The target is protein GrpE from Eubacteriales.

Target sequence: MEKEEEAKNSEKSVEDKIDQSTCIDETINDKIKPGKSLLKSSKNKELAAKEEKILELNDRLMRSMAEFDNFRKRSEKEKSQMYDLGVKSIIEKMLPIIDNFERGLDSVKETDKDSPLVQGFNMIYKQLMTTMEEIGVKLIEAVGNEFDPNFHNAVMHGEDEELGENIVSEEYQKGYMYHDTVVRHSMVKVVN

Starting minibinder sequence: RTIIDITLTKIRELNKELDEISNKKQQLFQQLQETKDEKEKTKLKKEIKELQEKSEEKDEEAEADFVLFPILTTITTIIIIIIID

A model of the two together, with the target as the first chain:
Amino acid sequence: MEKEEEAKNSEKSVEDKIDQSTCIDETINDKIKPGKSLLKSSKNKELAAKEEKILELNDRLMRSMAEFDNFRKRSEKEKSQMYDLGVKSIIEKMLPIIDNFERGLDSVKETDKDSPLVQGFNMIYKQLMTTMEEIGVKLIEAVGNEFDPNFHNAVMHGEDEELGENIVSEEYQKGYMYHDTVVRHSMVKVVN
Amino acid sequence: RTIIDITLTKIRELNKELDEISNKKQQLFQQLQETKDEKEKTKLKKEIKELQEKSEEKDEEAEADFVLFPILTTITTIIIIIIID
């Protein structure tokens, strides 16, 4: 019964020795201060090492988040580009059909222009072109404009002093844009 | 820790490879925009699609690492915090 309390008092006494340094300043402070300082210095070094590792892991997480952001931005850009490529590819396949429709309508004789059949085909053509415009397809302006290799394909050259230099004089095939990009360049004659 | 370092290096290398593929695709898109010949357009579109498929294979390879790395790093950080306490 008594021995357990003495062991507890001995442990208390060791702790009191450490606290006792504050009561007896000069001599005991010098001896206890080095011991306390070493103990706290070792604990502070261990804590500082753990804090440094936490900072290192946080830095790696931030760099990983930056890499993920780069991946997402690239992926979204590429998805948009592939979508546009698909749409433009479909439009490109439709353009020869539109060209042939236009050729058919142009071949109609003046005496037949007012027939119900021809009027019906003209209405279908107008609806088709309206639908293409709603999708984002626009006609490239060619005749009368300055030749621009970004929009026009010069397949024939000539001279015309009245039109000036580097001017589109004829359009042999209509060019089209989808939004701000060319789907098919206009085939044109350029005069100087 | 070692796993975290290996995964981060792997992520950076995969992003670098994906950027190289993206840059090549961008060059081909520019050529496609400028090309007027239909046969050359078809060739360029085929090359772009092949690069896209290669990019998608790399994306699949990277997908698990992009999910796994933040989880591993967070778990390790939490374990270190618990040990400090």

All structures and effects on binding are computed estimates, and none has been measured.

The first variant puts threonine in place of Phe29, tyrosine in place of Gln33 and alanine in place of Ile80. In the starting design, the initial template, Phe29 rests on target Gln81 and Leu85, Gln33 on target Thr181 and Val182, and Ile80 on target Lys50, Lys53 and Ile54. The set amounts to a large downgrade to predicted binding and is discarded. No reliable complex emerges, perhaps because the smaller side chains at 29 and 80 give up nonpolar contact at both ends of the interface.

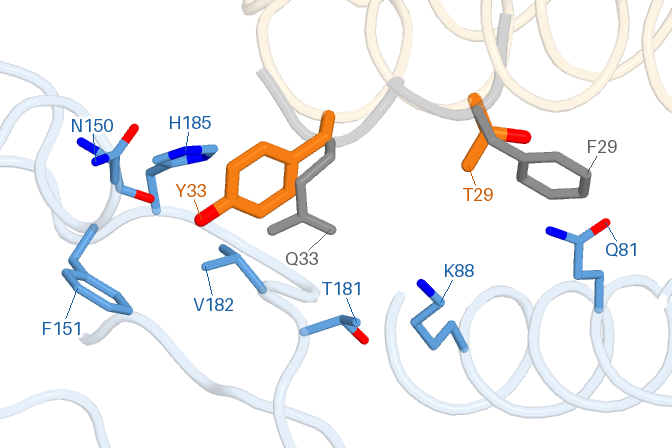
Tyrosine in place of Gln33 and threonine in place of Phe29, overlaid on the template pose near target Gln81, Thr181 and Val182, with old side chains gray, new ones orange and target residues blue. The close-ups each come from a single predicted structure, whose polar contacts are dashed; the discussion ignores those that don't recur across predictions.

The next variant has asparagine in place of Gln52, which touches target Met82, and tyrosine in place of Phe69, which lies against target Arg60 and Ser64. The modelled effect is a much looser hold, and the template stands. The binder cannot be placed with confidence. Burying the tyrosine hydroxyl may be costly, although its effect is not isolated.

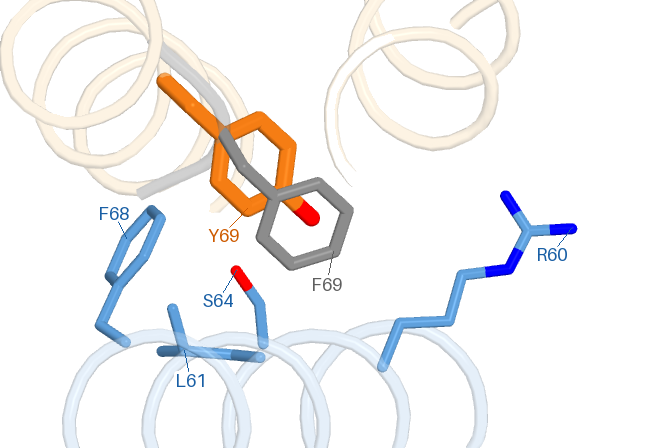
Tyrosine in place of Phe69, with target Arg60, Leu61, Ser64 and Phe68.

Tyrosine in place of Arg1 is paired with phenylalanine in place of Ile84. Arg1 forms a salt bridge with target Glu56, touches target Lys53 and lies near the like charge of target Arg60; Ile84 meets target Lys50. Were the binder to take on both, the expected result would be a loss of binding, so neither is kept. Tyr1 contacts target Lys53 and Leu57, Phe84 reaches target Leu47 as well as Lys50, and binder Ala62 now meets target Phe71. The added packing may not repay the lost salt bridge.

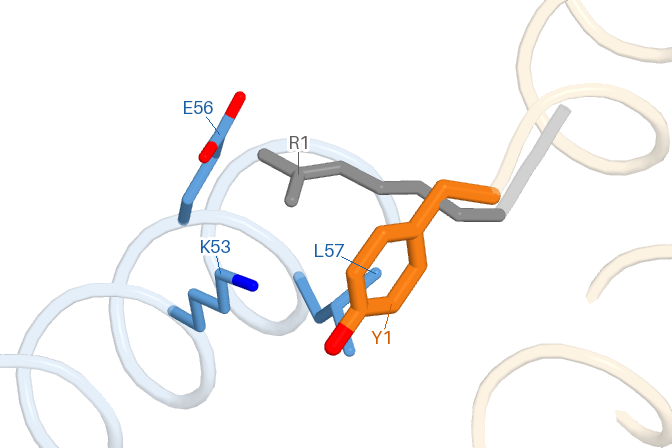
Tyrosine in place of Arg1, with target Lys53, Glu56 and Leu57.

Another variant carries tyrosine in place of Lys36, methionine in place of Phe66 and alanine in place of Thr73. Lys36, in the loop between the binder's helices, hydrogen-bonds to the backbone of target Pro149 and His152. Phe66 sits against target Glu67, Phe68 and Phe71, and Thr73 against target Leu57 and Leu61. With these substitutions, the binder is predicted to rank far below the template, which is retained. Its position is uncertain, plausibly because loop hydrogen bonds and helix packing are disturbed together.

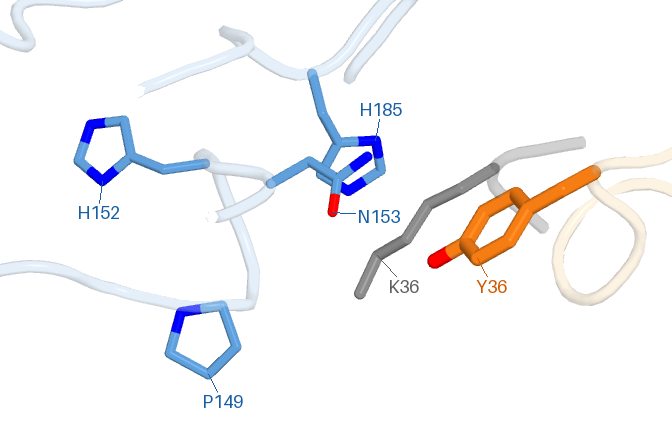
Tyrosine in place of Lys36, with target Pro149, His152, Asn153 and His185.

Asparagine is then tried in place of each of Gln26, Gln52 and Asp59. These respectively hydrogen-bond to target Gln81, touch target Met82 and lie against target Phe71. The trio counts as an upgrade to predicted binding and becomes the template. All three keep their partners, so the contacts do not explain the gain, though a neutral amide may suit the target's Phe71 ring better than a carboxylate. Since Asn52 is tolerated here, Tyr69 looks the likelier cause of the second variant's loss.

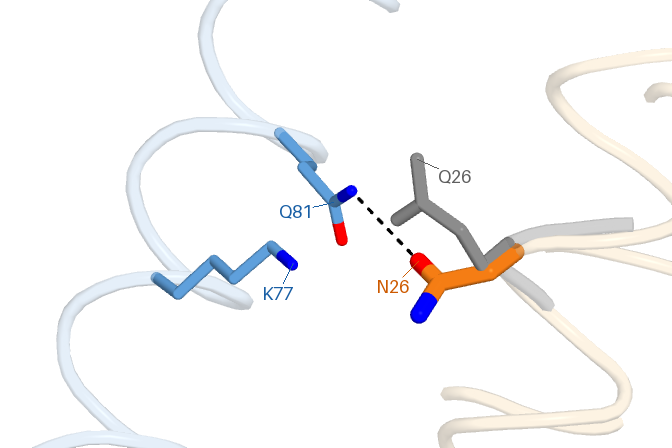
Asparagine in place of Gln26, with target Lys77 and Gln81.

On this template come tyrosine in place of Phe29, glutamate in place of Asn52 and aspartate in place of Asn59. The outgoing residues contact target Gln81 and Leu85, target Met82 and target Phe71, respectively. The computed hold on the target is far looser, and the variant is dropped. No dependable arrangement is found. Each substitution adds polarity or charge beside a nonpolar target side chain, which may make water harder to shed on binding.

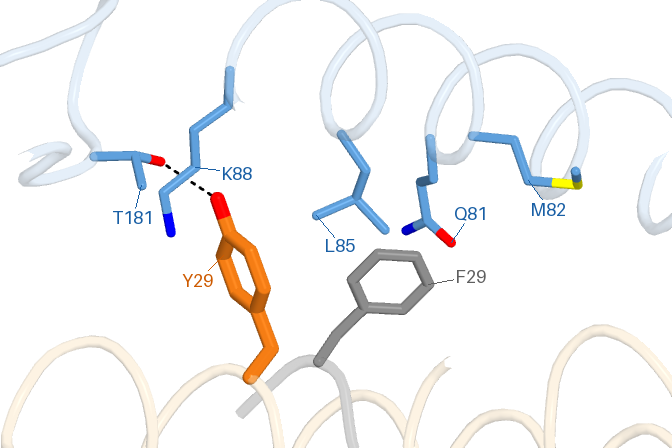
Tyrosine in place of Phe29, with target Gln81, Met82 and Leu85.

The following variant has glutamate in place of Asp19, glutamate in place of Lys36 and glutamine in place of Asn59. Asp19 pairs with target Arg74, Lys36 leans on target Asn153 and His185 besides making its backbone bonds, and Asn59 touches target Phe71. Adopting these would bring a large predicted loss of binding, so the template stays. The new contacts are unresolved. One possible cause is that the Glu36 side chain cannot donate the hydrogen bonds that lysine supplies.

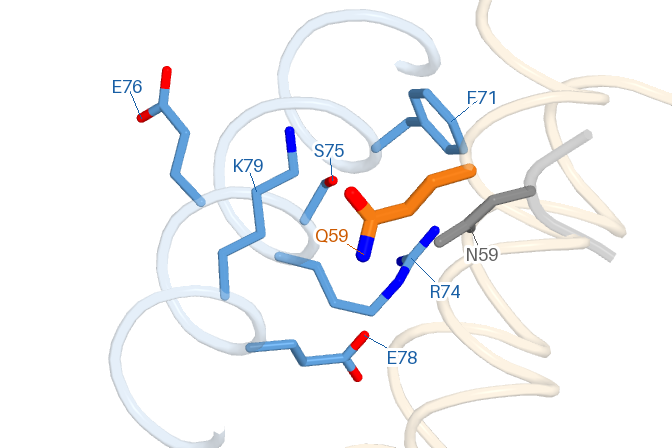
Glutamine in place of Asn59, overlaid on the template pose near target Phe71, Arg74, Ser75 and Glu78.

Tyrosine in place of Arg12 accompanies arginine in place of Lys45 and valine in place of Ile80. Arg12 touches target Glu67 and lies near target Arg63. Lys45 rests on target Leu85, hydrogen-bonds to target Ser89 and forms a salt bridge with target Glu92, while Ile80 covers target Lys50, Lys53 and Ile54. So altered, the binder is expected to rank well below the template and is set aside. It finds no well-defined position; the bulkier arginine or shorter valine may fit poorly, outweighing any relief of charge repulsion at position 12.

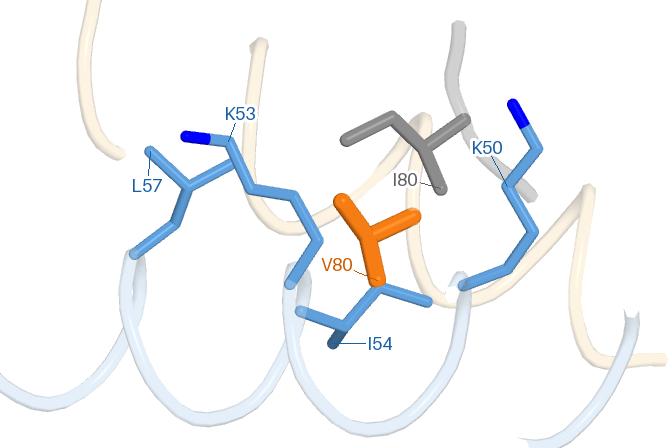
Valine in place of Ile80, overlaid on the template pose near target Lys50, Lys53, Ile54 and Leu57.

Next come glutamate in place of Asp5 and leucine in place of both Phe29 and Phe66. Asp5 forms a salt bridge with target Arg60, and the rings cover the patches around target Leu85 and Phe71, respectively. This is best read as a large downgrade to modelled binding and is not carried forward. The complex is too uncertain to assign contacts. Leucine remains hydrophobic but may lack the reach and flat face of phenylalanine.

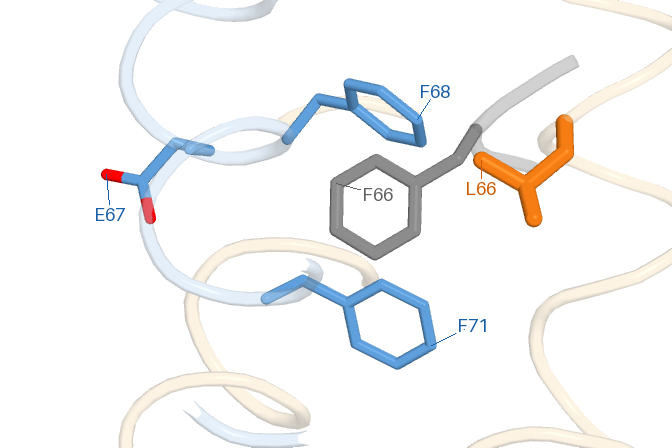
Leucine in place of Phe66, overlaid on the template pose near target Glu67, Phe68 and Phe71.

A further variant puts lysine in place of Leu28, which has no consistent target partner, and isoleucine in place of Thr73, which touches target Leu57 and Leu61. The predicted effect is a tighter hold, and this becomes the template. Lys28 likewise makes no lasting contact, and Ile73 meets the same leucines. Isoleucine keeps threonine's branching without its hydroxyl, probably a better match for this nonpolar patch, although Lys28 could contribute indirectly.

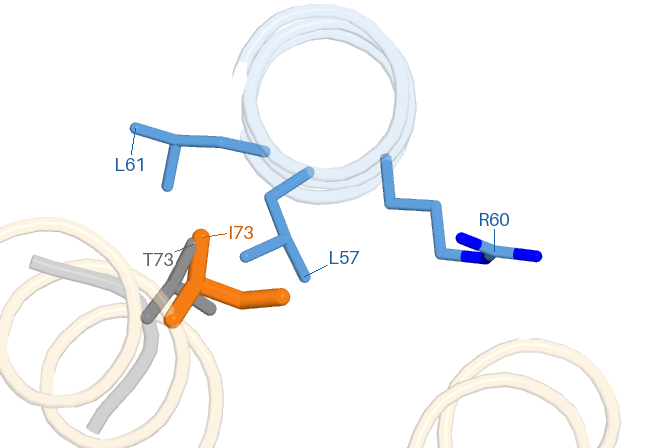
Isoleucine in place of Thr73, with target Leu57, Arg60 and Leu61.

Glycine in place of Leu18 is combined with glutamate in place of Gln33 and leucine in place of Ala62. Leu18 lies against target Phe71 and Arg74, and Ala62 also meets that phenylalanine. Gln33 touches target Thr181 and Val182, hydrogen-bonding to the latter's backbone. Taking on all three results in improved computed binding, and the variant becomes the template. Glu33 keeps those contacts and adds a salt bridge to target Lys88, Leu62 sits against target Phe71, and Gly18 only grazes target Arg74 and Glu78. Binder Asn15, Asp19 and Asn59 gain hydrogen bonds to target Arg74, Asn70 and Glu78, respectively, while binder Ser22 loses its bond to target Glu78. Both the salt bridge and local repacking may contribute.

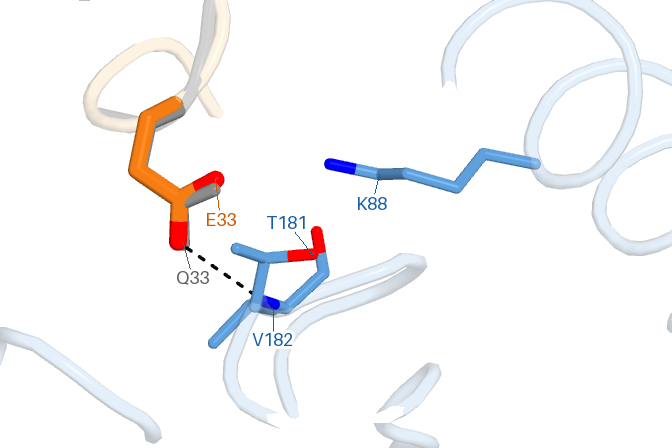
Glutamate in place of Gln33, with target Lys88, Thr181 and Val182.

The next substitutions are lysine in place of Leu8, arginine in place of Lys45 and threonine in place of Phe66. Leu8 nestles among target Arg60, Arg63 and Ser64, Lys45 engages target Leu85, Ser89 and Glu92, and Phe66 covers target Glu67, Phe68 and Phe71. With them, the binder falls far below the template in predicted binding, and none is kept. No trustworthy placement results. Lys8 may be repelled by the target arginines, and threonine probably cannot fill the space of an aromatic ring.

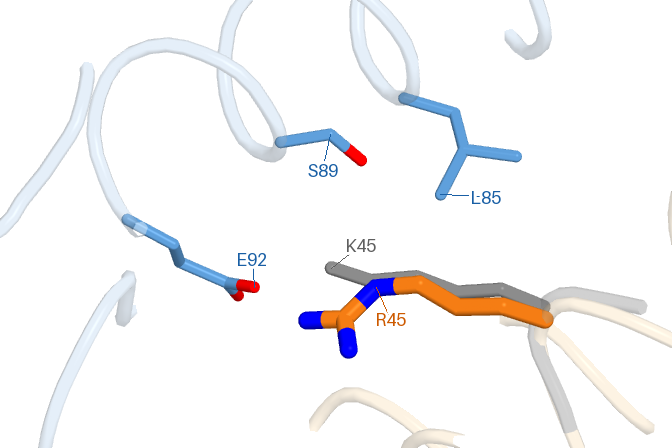
Arginine in place of Lys45, overlaid on the template pose near target Leu85, Ser89 and Glu92.

Proline in place of Ser22 comes with glycine in place of Asn26 and tyrosine in place of Phe66. Ser22 touches target Arg74, Asn26 hydrogen-bonds to target Gln81, and Phe66 occupies the target's aromatic patch. Together they represent a severe downgrade to expected binding, leaving the template unchanged. The bound geometry is undetermined. Proline and glycine a turn apart probably destabilize the binder's first helix, so little can be concluded about Tyr66.

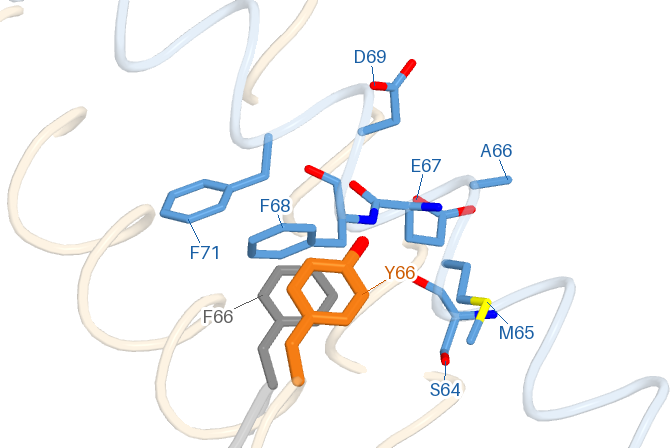
Tyrosine in place of Phe66, overlaid on the template pose near target Glu67, Phe68 and Phe71.

Another variant has threonine in place of Glu13, which lacks a stable target contact, and histidine in place of Asp19, which bonds to target Asn70 and Arg74. The modelled grip is much looser, and the pair is rejected. The new contacts cannot be read reliably, but histidine lacks the negative charge for a salt bridge with target Arg74, a plausible cause. Threonine may also weaken the helix.

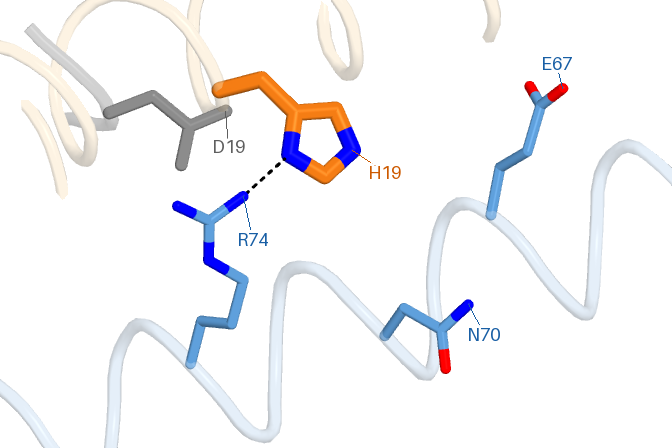
Histidine in place of Asp19, with target Glu67, Asn70 and Arg74.

Threonine in place of Phe29 returns, now with glutamine in place of Ile83. Phe29 rests on target Gln81 and Leu85, and the backbone of Ile83 hydrogen-bonds to target Lys50. Were both adopted, predicted binding would weaken, so the template is retained. Gln83 preserves the backbone bond, whereas Thr29 has no persistent partner. Binder Lys25 loses its packing against target Glu78, and binder Glu33 and Lys41 lose their bonds to the backbone of target Val182 and Val183. The ring thus appears to support neighboring contacts as well as its own.

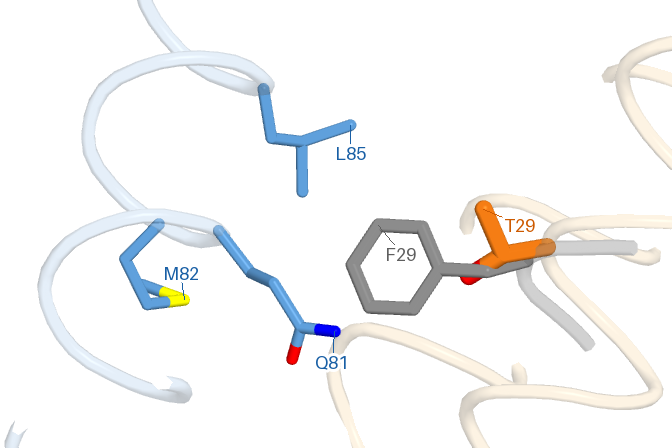
Threonine in place of Phe29, with target Gln81, Met82 and Leu85.

Arginine in place of Ile4 is tried with aspartate in place of Leu8 and leucine in place of Lys45. Ile4 touches target Arg60, Leu8 spans target Arg60, Arg63 and Ser64, and Lys45 engages target Leu85, Ser89 and Glu92. With these, the binder is computed to rank far below the template, which stands. Arg4 disengages, and Leu45 retains only target Leu85. Asp8 forms a salt bridge with target Arg60, but binder Asp5 loses its own, and binder Glu33 loses its bonds to target Lys88 and Val182. The new ion pair seems merely to displace an existing one while other contacts are surrendered.

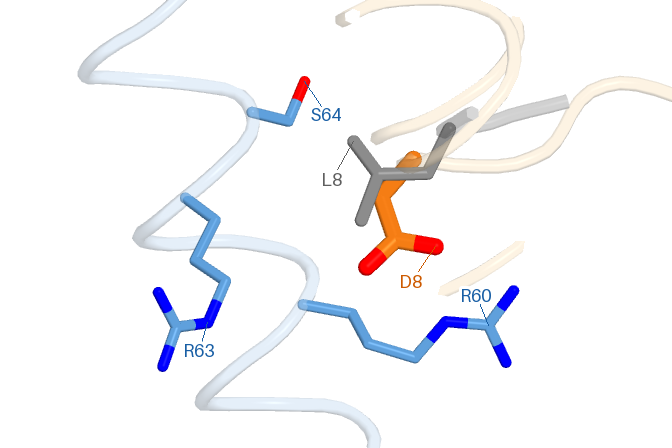
Aspartate in place of Leu8, with target Arg60, Arg63 and Ser64.

The best design overall is the eleventh variant, which differs from the start by Gly18, Asn26, Lys28, Glu33, Asn52, Asn59, Leu62 and Ile73. It is predicted to bind far better than the starting design, with a confidently modelled interface.

Final sequence: RTIIDITLTKIRELNKEGDEISNKKNQKFQQLEETKDEKEKTKLKKEIKELNEKSEEKNEELEADFVLFPILITITTIIIIIIID

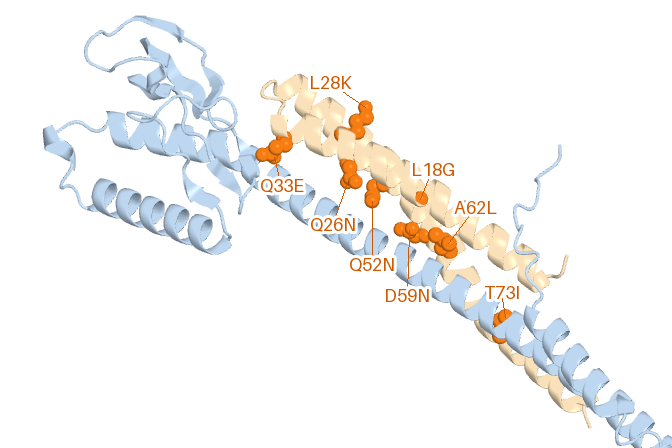
The whole final complex, with the target pale blue, the binder pale orange and side chains that differ from the start as orange spheres.

The predictions favor a two-helix binder that lays nonpolar side chains along the target's long helix. They prefer Phe29 against target Gln81 and Leu85, Phe66 against target Phe68 and Phe71, and Leu8 and Phe69 beside target Arg60 and Ser64. Aliphatic residues complete this strip, with Leu62 on target Phe71, Ile73 on target Leu57 and Leu61, and Ile80 on target Ile54. Neutral asparagines at binder positions 52 and 59 suit target Met82 and Phe71.

Around the strip, the predictions favor acidic residues at binder positions 5, 19 and 33, facing target Arg60, Arg74 and Lys88, and hydrogen-bonding amides at 15 and 26. They also favor binder lysines at 36 and 41 for the target's backbone and at 45 for target Ser89 and Glu92. They disfavor variants that shrink or hydroxylate the binder's interface phenylalanines, put charge at position 8, replace Asp19, Lys36 or Lys45, or introduce proline into the first helix. Because every variant combines substitutions, each preference at a single position remains an inference.